# Editing a minibinder against a DUF3592 domain-containing protein

The target is a DUF3592 domain-containing protein from an Acidobacteriota bacterium.

Target sequence: MQKSFFRRLVDKILRRNSEDEYRKWLLRYGRVVEGRVIDADDESLNTTTIYYCYHISNVRYESSQLLTPEQGLHRAKYFPGAAVSVRFDPRYPGRAVVE

Starting 85-residue minibinder: QDEARRREALAARKRVNAIAAEHGIDPPRIVFESGDAELPGRPRSLEEIEAELRRLAPDEFVELTFINGGPDGPLFPYRIRRRDQ

Predicted complex (target, then binder):
């Protein structure tokens, strides 16, 4: 079943709002661990996706994140091998964001 | 061999993220983890993952667990979970 253009646009906006609230929650209540950038891809001029890893106990987690506009202003610091601060949900440690 | 497995995992994450982007889904809601633990469920194909992403409601997300198979196993086994499960 295909959605109309307007419905797809509304869904996009709602998903972005939900993602923003999720990030805010993790930044406030998440636990912190040091991680490392694995790679960074520039999808467009102002759109960068970073790939990163972190370890909790003996488990390695690998995740990805679209940089926020604020992070994008400093995107050079997210080079492969760079140390990053990772905020994660201790109930579901794969749920994380990079500060 | 760890390097080769990690390279394959990275490539798989990039493919999944590209599919997710086509449907307006940003990466922070797609989680990949790797480990040696046995996980319940079955591997998923990229087509199955795309179908799940296509059905995702605006207030939902699905967690994807990337598990490297052995040398002869599935290249990109995934488990799909919902946020509140």
């Amino acid at each position: 079943m295909q959605k109309s253009f307007f419905r797809r646009l509304v869904d996009k906006i709602l998903r972005r709002n939900s993602e923003d609230e999720y990030r805010k929650w993790l930044l406030r209540y998440g636990r912190v661990v040091e991680g490392r950038v694995i790679d960074a891809d520039d999808e467009s001029l102002n759109t960068t996706t970073i790939y990163y890893c972190y370890h909790i106990s003996n488990v390695r987690y690998e995740s990805s994140q679209l940089l926020t506009p604020e992070q994008g202003l400093h995107r050079a610091k997210y080079f492969p091998g760079a140390a990053v601060s990772v905020r994660f949900d201790p109930r579901y440690p794969g749920r994380a964001v990079v500060e | 061999q760890d390097e080769a497995r990690r390279r394959e995992a990275l490539a798989a994450r990039k493919r999944v993220n590209a599919i997710a982007a086509e449907h307006g889904i940003d990466p922070p809601r797609i989680v990949f983890e790797s480990g040696d633990a046995e996980l319940p469920g079955r591997p998923r194909s990229l087509e199955e993952i795309e179908a799940e992403l296509r059905r995702l409601a605006p207030d939902e997300f699905v967690e994807l667990t990337f598990i490297n198979g052995g040398p002869d196993g599935p290249l990109f086994p995934y488990r799909i979970r919902r946020r509140d499960q």

The site centres on a target strand running from V59 to L66. The binder's first strand pairs with it, making backbone hydrogen bonds to target R60 and E62. The binder's first helix lies over target Y51, beside the acidic D39 and D41. Other contacts reach a target helix bearing R15 and E19 and a target loop bearing G94 and R95.

All structures and outcomes here come from computational prediction, not from experiment. Each trial edits the working design, the best so far, and its edits carry forward only if they improve on it.

## Trial 1: D26Y, P28Y, V31N

Binder D26 forms a salt bridge with target R16 and touches L66. P28 grazes target S64, and V31 rests on target G94. With these edits, predicted binding is much weaker. The variant cannot be placed reliably, so contacts offer no explanation.

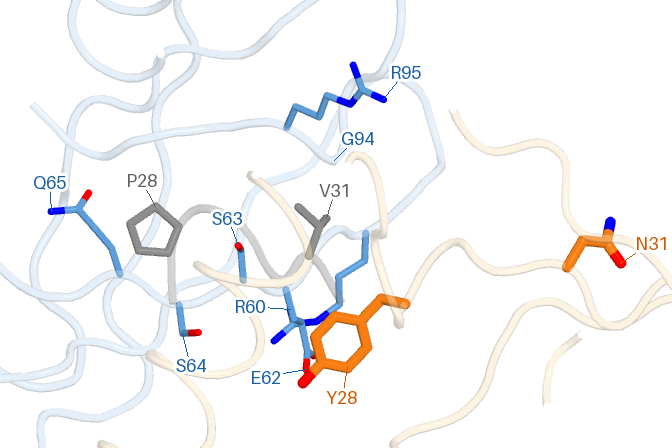
P28Y and V31N overlaid on the earlier pose near target S64 and G94, with old side chains gray, new ones orange and target residues blue. The close-ups each come from a single predicted structure, whose polar contacts are dashed; the text follows the consensus of the predictions, so the two can differ.

## Trial 2: R6A, A9F, E63Q

Binder R6 lies against target R60, A9 has no steady partner, and E63 forms a salt bridge with target R95. Predicted affinity decreases sharply. The binding mode is again uncertain, and no single edit can be blamed.

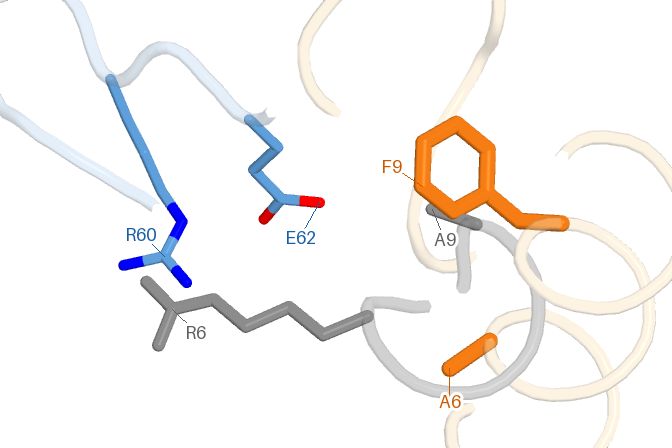
R6A and A9F overlaid on the earlier pose, with target R60 and E62.

## Trial 3: K14E, A57R

Binder K14 forms salt bridges with target D39 and D41, while the A57 backbone hydrogen-bonds to target R15. Predicted binding is far weaker. No dependable pose emerges, but placing glutamate beside two aspartates plausibly turns attraction into repulsion.

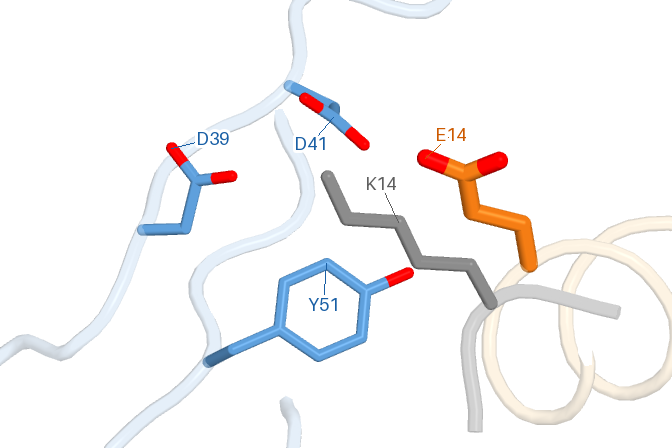
K14E overlaid on the earlier pose, with target D39, D41 and Y51.

## Trial 4: P28S, V31T, E47D

Binder P28 skims target S64, V31 touches target G94, and E47, in the second helix, has no steady contact. Predicted affinity increases greatly, and this becomes the working design.

S28 makes a backbone hydrogen bond with target S64. T31 contacts target Y61 and hydrogen-bonds to the G94 backbone, while D47 stays unengaged. Binder R13 trades its salt bridge with target E62 for hydrogen bonds to that residue's backbone and to S64. Serine supplies the backbone NH that proline lacks, and threonine adds a hydroxyl within valine's shape, so together they may extend and secure the strand pairing.

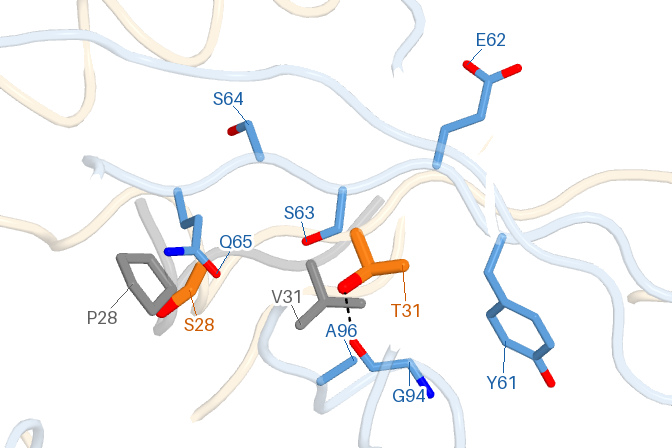
V31T and P28S with target Y61, S64 and G94.

## Trial 5: P27L, S28D, F32Y

Binder P27 lies across target S64, Q65 and L66. S28 and F32 pair with the backbones of target S64 and E62, respectively. The result is much weaker predicted binding.

L27 keeps only target S64, and D28 exchanges the backbone bond for a salt bridge with target R23. Y32 stays paired, which suggests that the trouble lies in the loop leading into the strand.

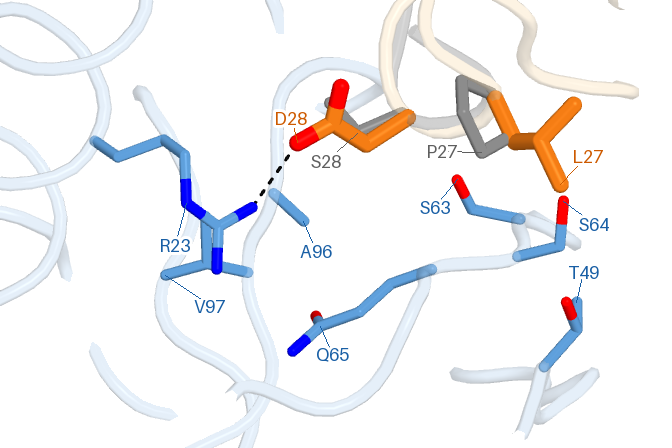
P27L and S28D with target R23, S64 and Q65.

## Trial 6: L10R, R81K

Binder L10 nestles against target I38 and Y51, and R81, in the third strand, touches target Y92. Predicted affinity decreases steeply. R10 only brushes target D39, and K81 has no lasting contact. A charged group probably suits leucine's hydrophobic patch poorly, although either edit may contribute.

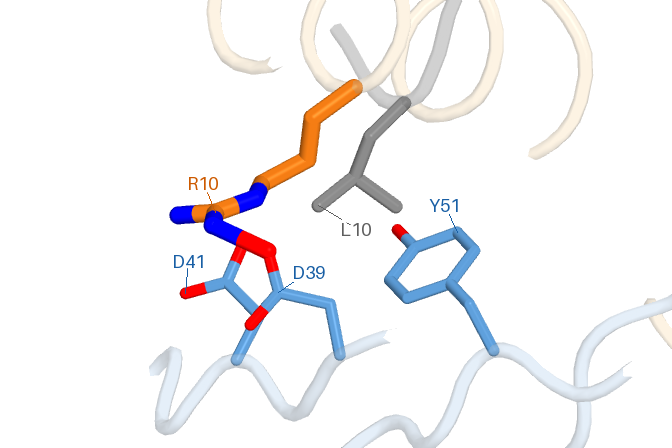
L10R with target D39, D41 and Y51, the old binder overlaid on the new pose.

## Trial 7: S28G, F61V

Binder S28 bonds to the target S64 backbone, and F61, in the second strand, sits against target Y22 and R95. Predicted binding is weaker. Both new residues make only glancing contacts. Glycine has an NH but may be too flexible to hold the pairing, and valine probably lacks the ring's reach.

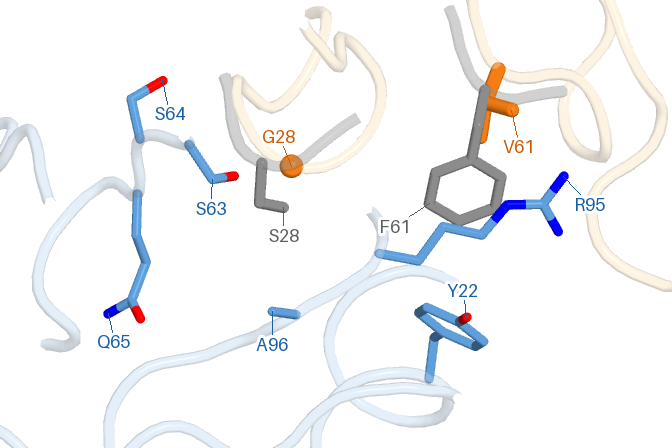
S28G and F61V with target Y22, S64 and R95.

## Trial 8: L10Y, A37K, R81L

Binder L10 contacts target I38 and Y51, A37 grazes target V59, and R81 meets target Y92. A large decrease in predicted affinity follows.

Y10 hydrogen-bonds to target D39 but leaves I38, K37 skims target Y61, and L81 keeps target Y92. Binder R13 loses its hydrogen bonds to the target strand and returns to the salt bridge. Tyrosine's hydroxyl may shift the helix, though the edits are not separated.

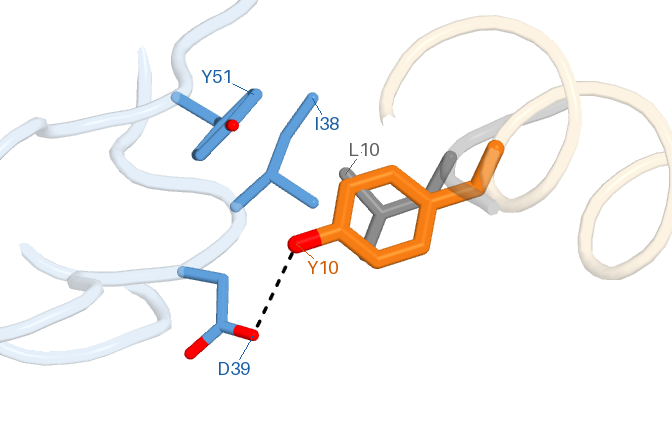
L10Y with target I38, D39 and Y51.

## Trial 9: A9R, E33V

Binder A9 only just reaches target E62, and E33 lies against target Y61. Predicted binding is much stronger, and both edits join the working design.

R9 forms a salt bridge with target E62 despite the nearby positive R60. V33 keeps the contact with target Y61. Arginine may supply the charge partner that E62 lost in trial 4, while valine favors strands and offers the ring a nonpolar surface. Either or both could explain the gain.

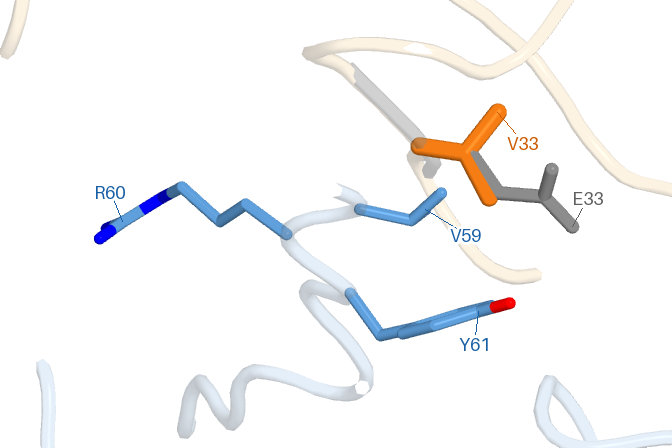
E33V with target V59, R60 and Y61.

## Trial 10: N17E, A37D

Binder N17 hydrogen-bonds to target S64, and A37 now rests on target V59. Predicted affinity decreases greatly. Both contacts survive, so they do not explain the loss. Added negative charge near the target's acidic residues is one possible cause.

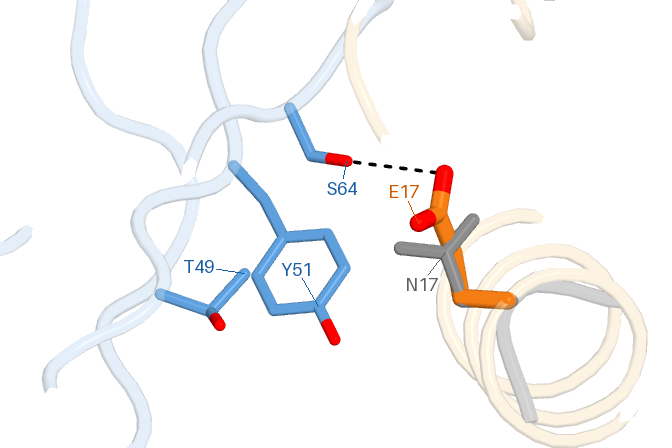
N17E with target T49, Y51 and S64.

## Trial 11: I30V, D36N

Binder I30 lightly touches target E62 and S63, and D36 holds target N58 through backbone and side chain. Predicted binding is about the same, so neither edit is kept. V30 remains peripheral and N36 retains only the backbone bond, suggesting that the aspartate side chain adds little.

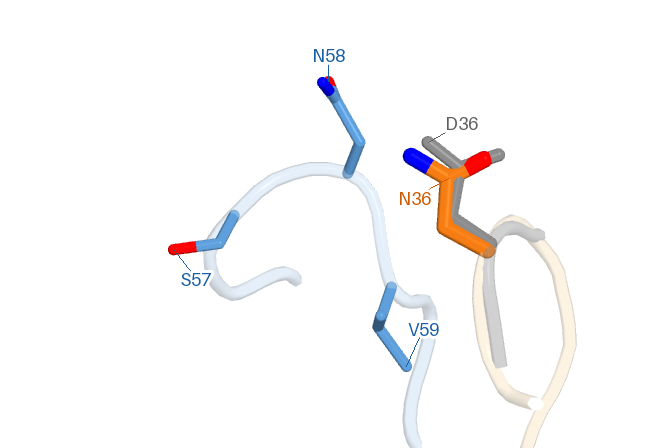
D36N with target S57, N58 and V59.

## Trial 12: G24E, D26K

In the loop after the binder's first helix, G24 brushes target R15, and D26 sits near the like-charged target E19. Predicted affinity decreases. Yet E24 gains a salt bridge with target K12, and K26 gains one with target E19. The contacts do not account for the result; perhaps the loop needs glycine's backbone freedom.

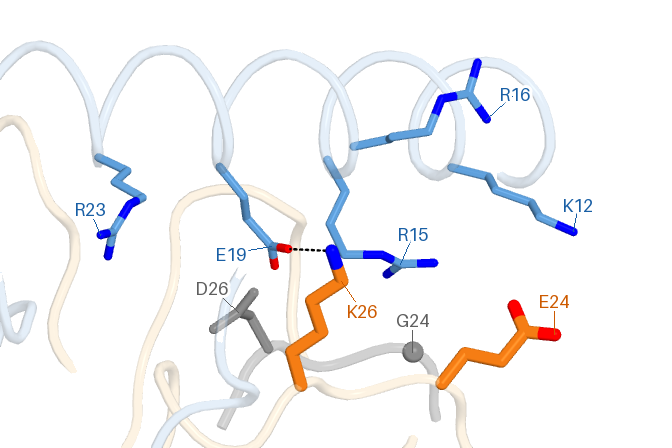
D26K and G24E with target K12, R15 and E19.

## Trial 13: E22R, E52A

Binder E22 and E52, in the first and second helices, have no steady target partners. Predicted binding is stronger, and the working design takes both edits. Neither new residue engages the target, so direct contacts give no reason. Removing two negative charges might improve long-range electrostatics or the binder's own fold.

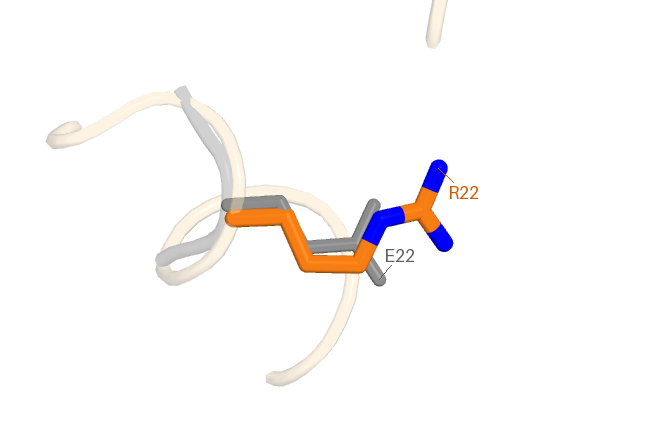
E22R, with no target residue close enough to draw.

## Trial 14: F32L, R81L

Binder F32 pairs with the target E62 backbone, and R81 now only skims target R91 and Y92. Predicted affinity is essentially unchanged, and the working design stands. L32 keeps the pairing and leans against target E62, while L81 loses contact. Position 32 seems to act mainly through its backbone.

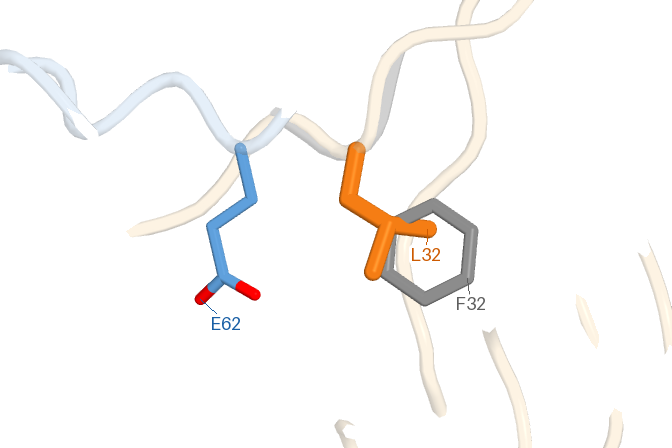
F32L with target E62.

## Trial 15: P27N, F61L

Binder P27 contacts target S64 and Q65, and F61 now lies against target Y92 and R95. The variant has weaker predicted binding. N27 loses target Q65, and L61 shifts from target Y92 to G94. Proline's rigidity, aromatic packing or both may be missed.

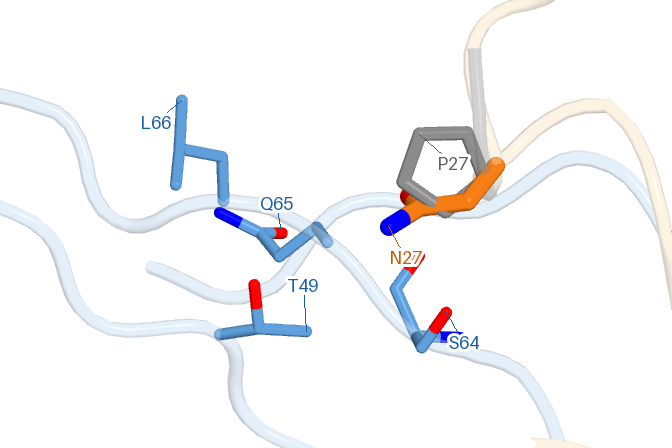
P27N with target S64, Q65 and L66.

## Trial 16: L10F, H23W

Binder L10 covers target I38, D39 and Y51, and H23 grazes target R15. Predicted binding holds about level, so the edits are dropped. F10 keeps the same partners, and W23 has no steady one. A ring evidently fits at position 10, so the loss in trial 8 more likely reflects the hydroxyl or the accompanying edits than bulk.

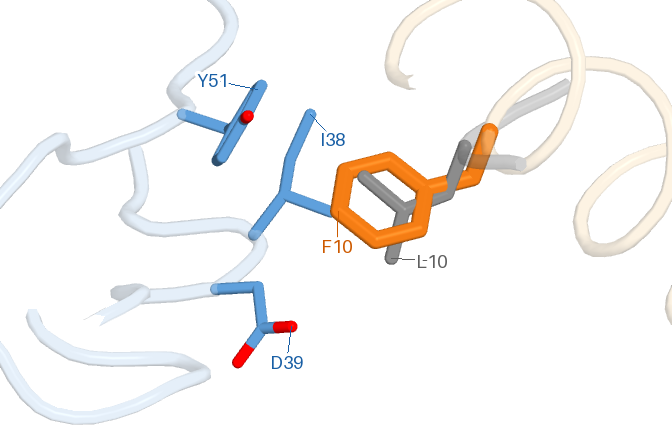
L10F with target I38, D39 and Y51.

## Trial 17: R29Q, T31P, A37P

Binder R29 forms a salt bridge with target E19, T31 engages target Y61 and G94, and A37 touches target V59. Predicted affinity decreases sharply.

Q29 loses the salt bridge, P31 merely touches target G94, and P37 disengages. Binder D36 also loses its hydrogen bonds to target N58. Prolines in and just beyond the strand probably distort the pairing, and the lost charge may add to the cost.

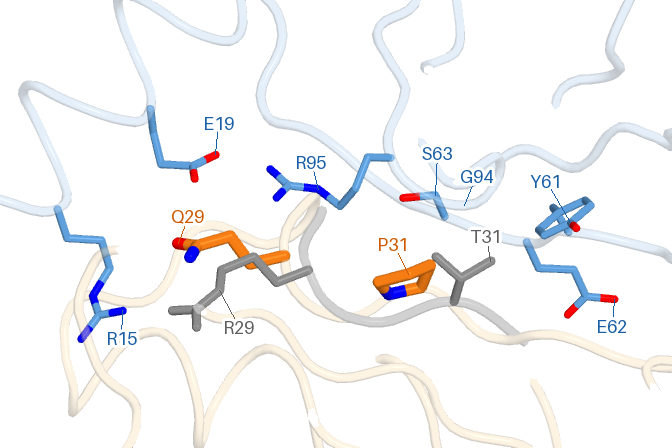
T31P and R29Q with target E19, Y61 and G94.

## Trial 18: K14E, V33I

Binder K14 bridges target D39 and D41, and V33 rests on target Y61. Predicted binding is weaker. I33 keeps its contact, while E14 still touches target Y51 but faces both aspartates with a like charge. Repulsion is the likely cause, in line with trial 3.

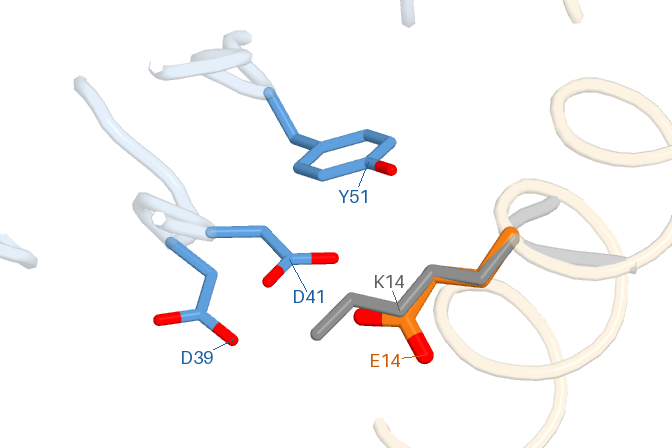
K14E with target D39, D41 and Y51.

## The final design: A9R, E22R, P28S, V31T, E33V, E47D, E52A

The best design combines the edits of trials 4, 9 and 13. Its predicted binding is much stronger than that of the start, and its interface is modelled with confidence.

Final sequence: QDEARRRERLAARKRVNAIAARHGIDPSRITFVSGDAELPGRPRSLDEIEAALRRLAPDEFVELTFINGGPDGPLFPYRIRRRDQ

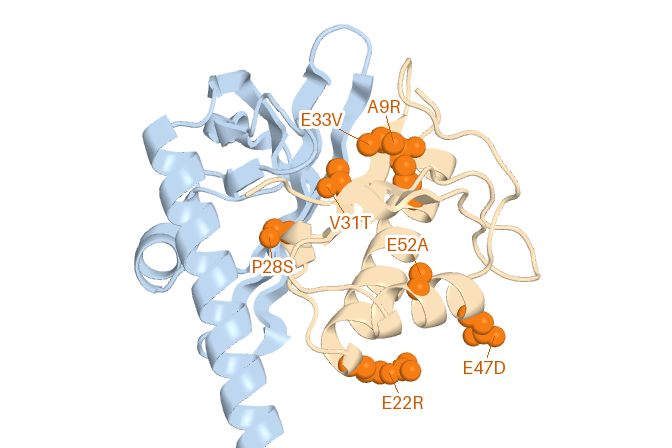
The final complex, with the target pale blue, the binder pale orange and side chains that differ from the start as orange spheres.

## What this target wants

The predictions favor backbone pairing along the target's strand, with binder positions 28, 32, 34 and 36 meeting target S64, E62, R60 and N58. Along this stretch they prefer proline at 27, serine at 28, threonine at 31 beside target G94, and a nonpolar residue such as valine at 33. Position 32 accepts phenylalanine or leucine.

On the binder's first helix, they favor positive side chains at 9 and 14, facing target E62 and the D39/D41 pair, and leucine or phenylalanine at 10, over target I38 and Y51. Binder R13 and N17 supply hydrogen bonds to target S64. Elsewhere, an aromatic residue at binder position 61 appears to suit target Y92 and R95.

The predictions disfavor designs with acids at 14 or 17, polar groups at 10, smaller side chains at 61, or new prolines around the paired strand. Extra salt bridges do not by themselves ensure stronger predicted binding. Because every trial combines edits, these preferences for individual positions remain inferences.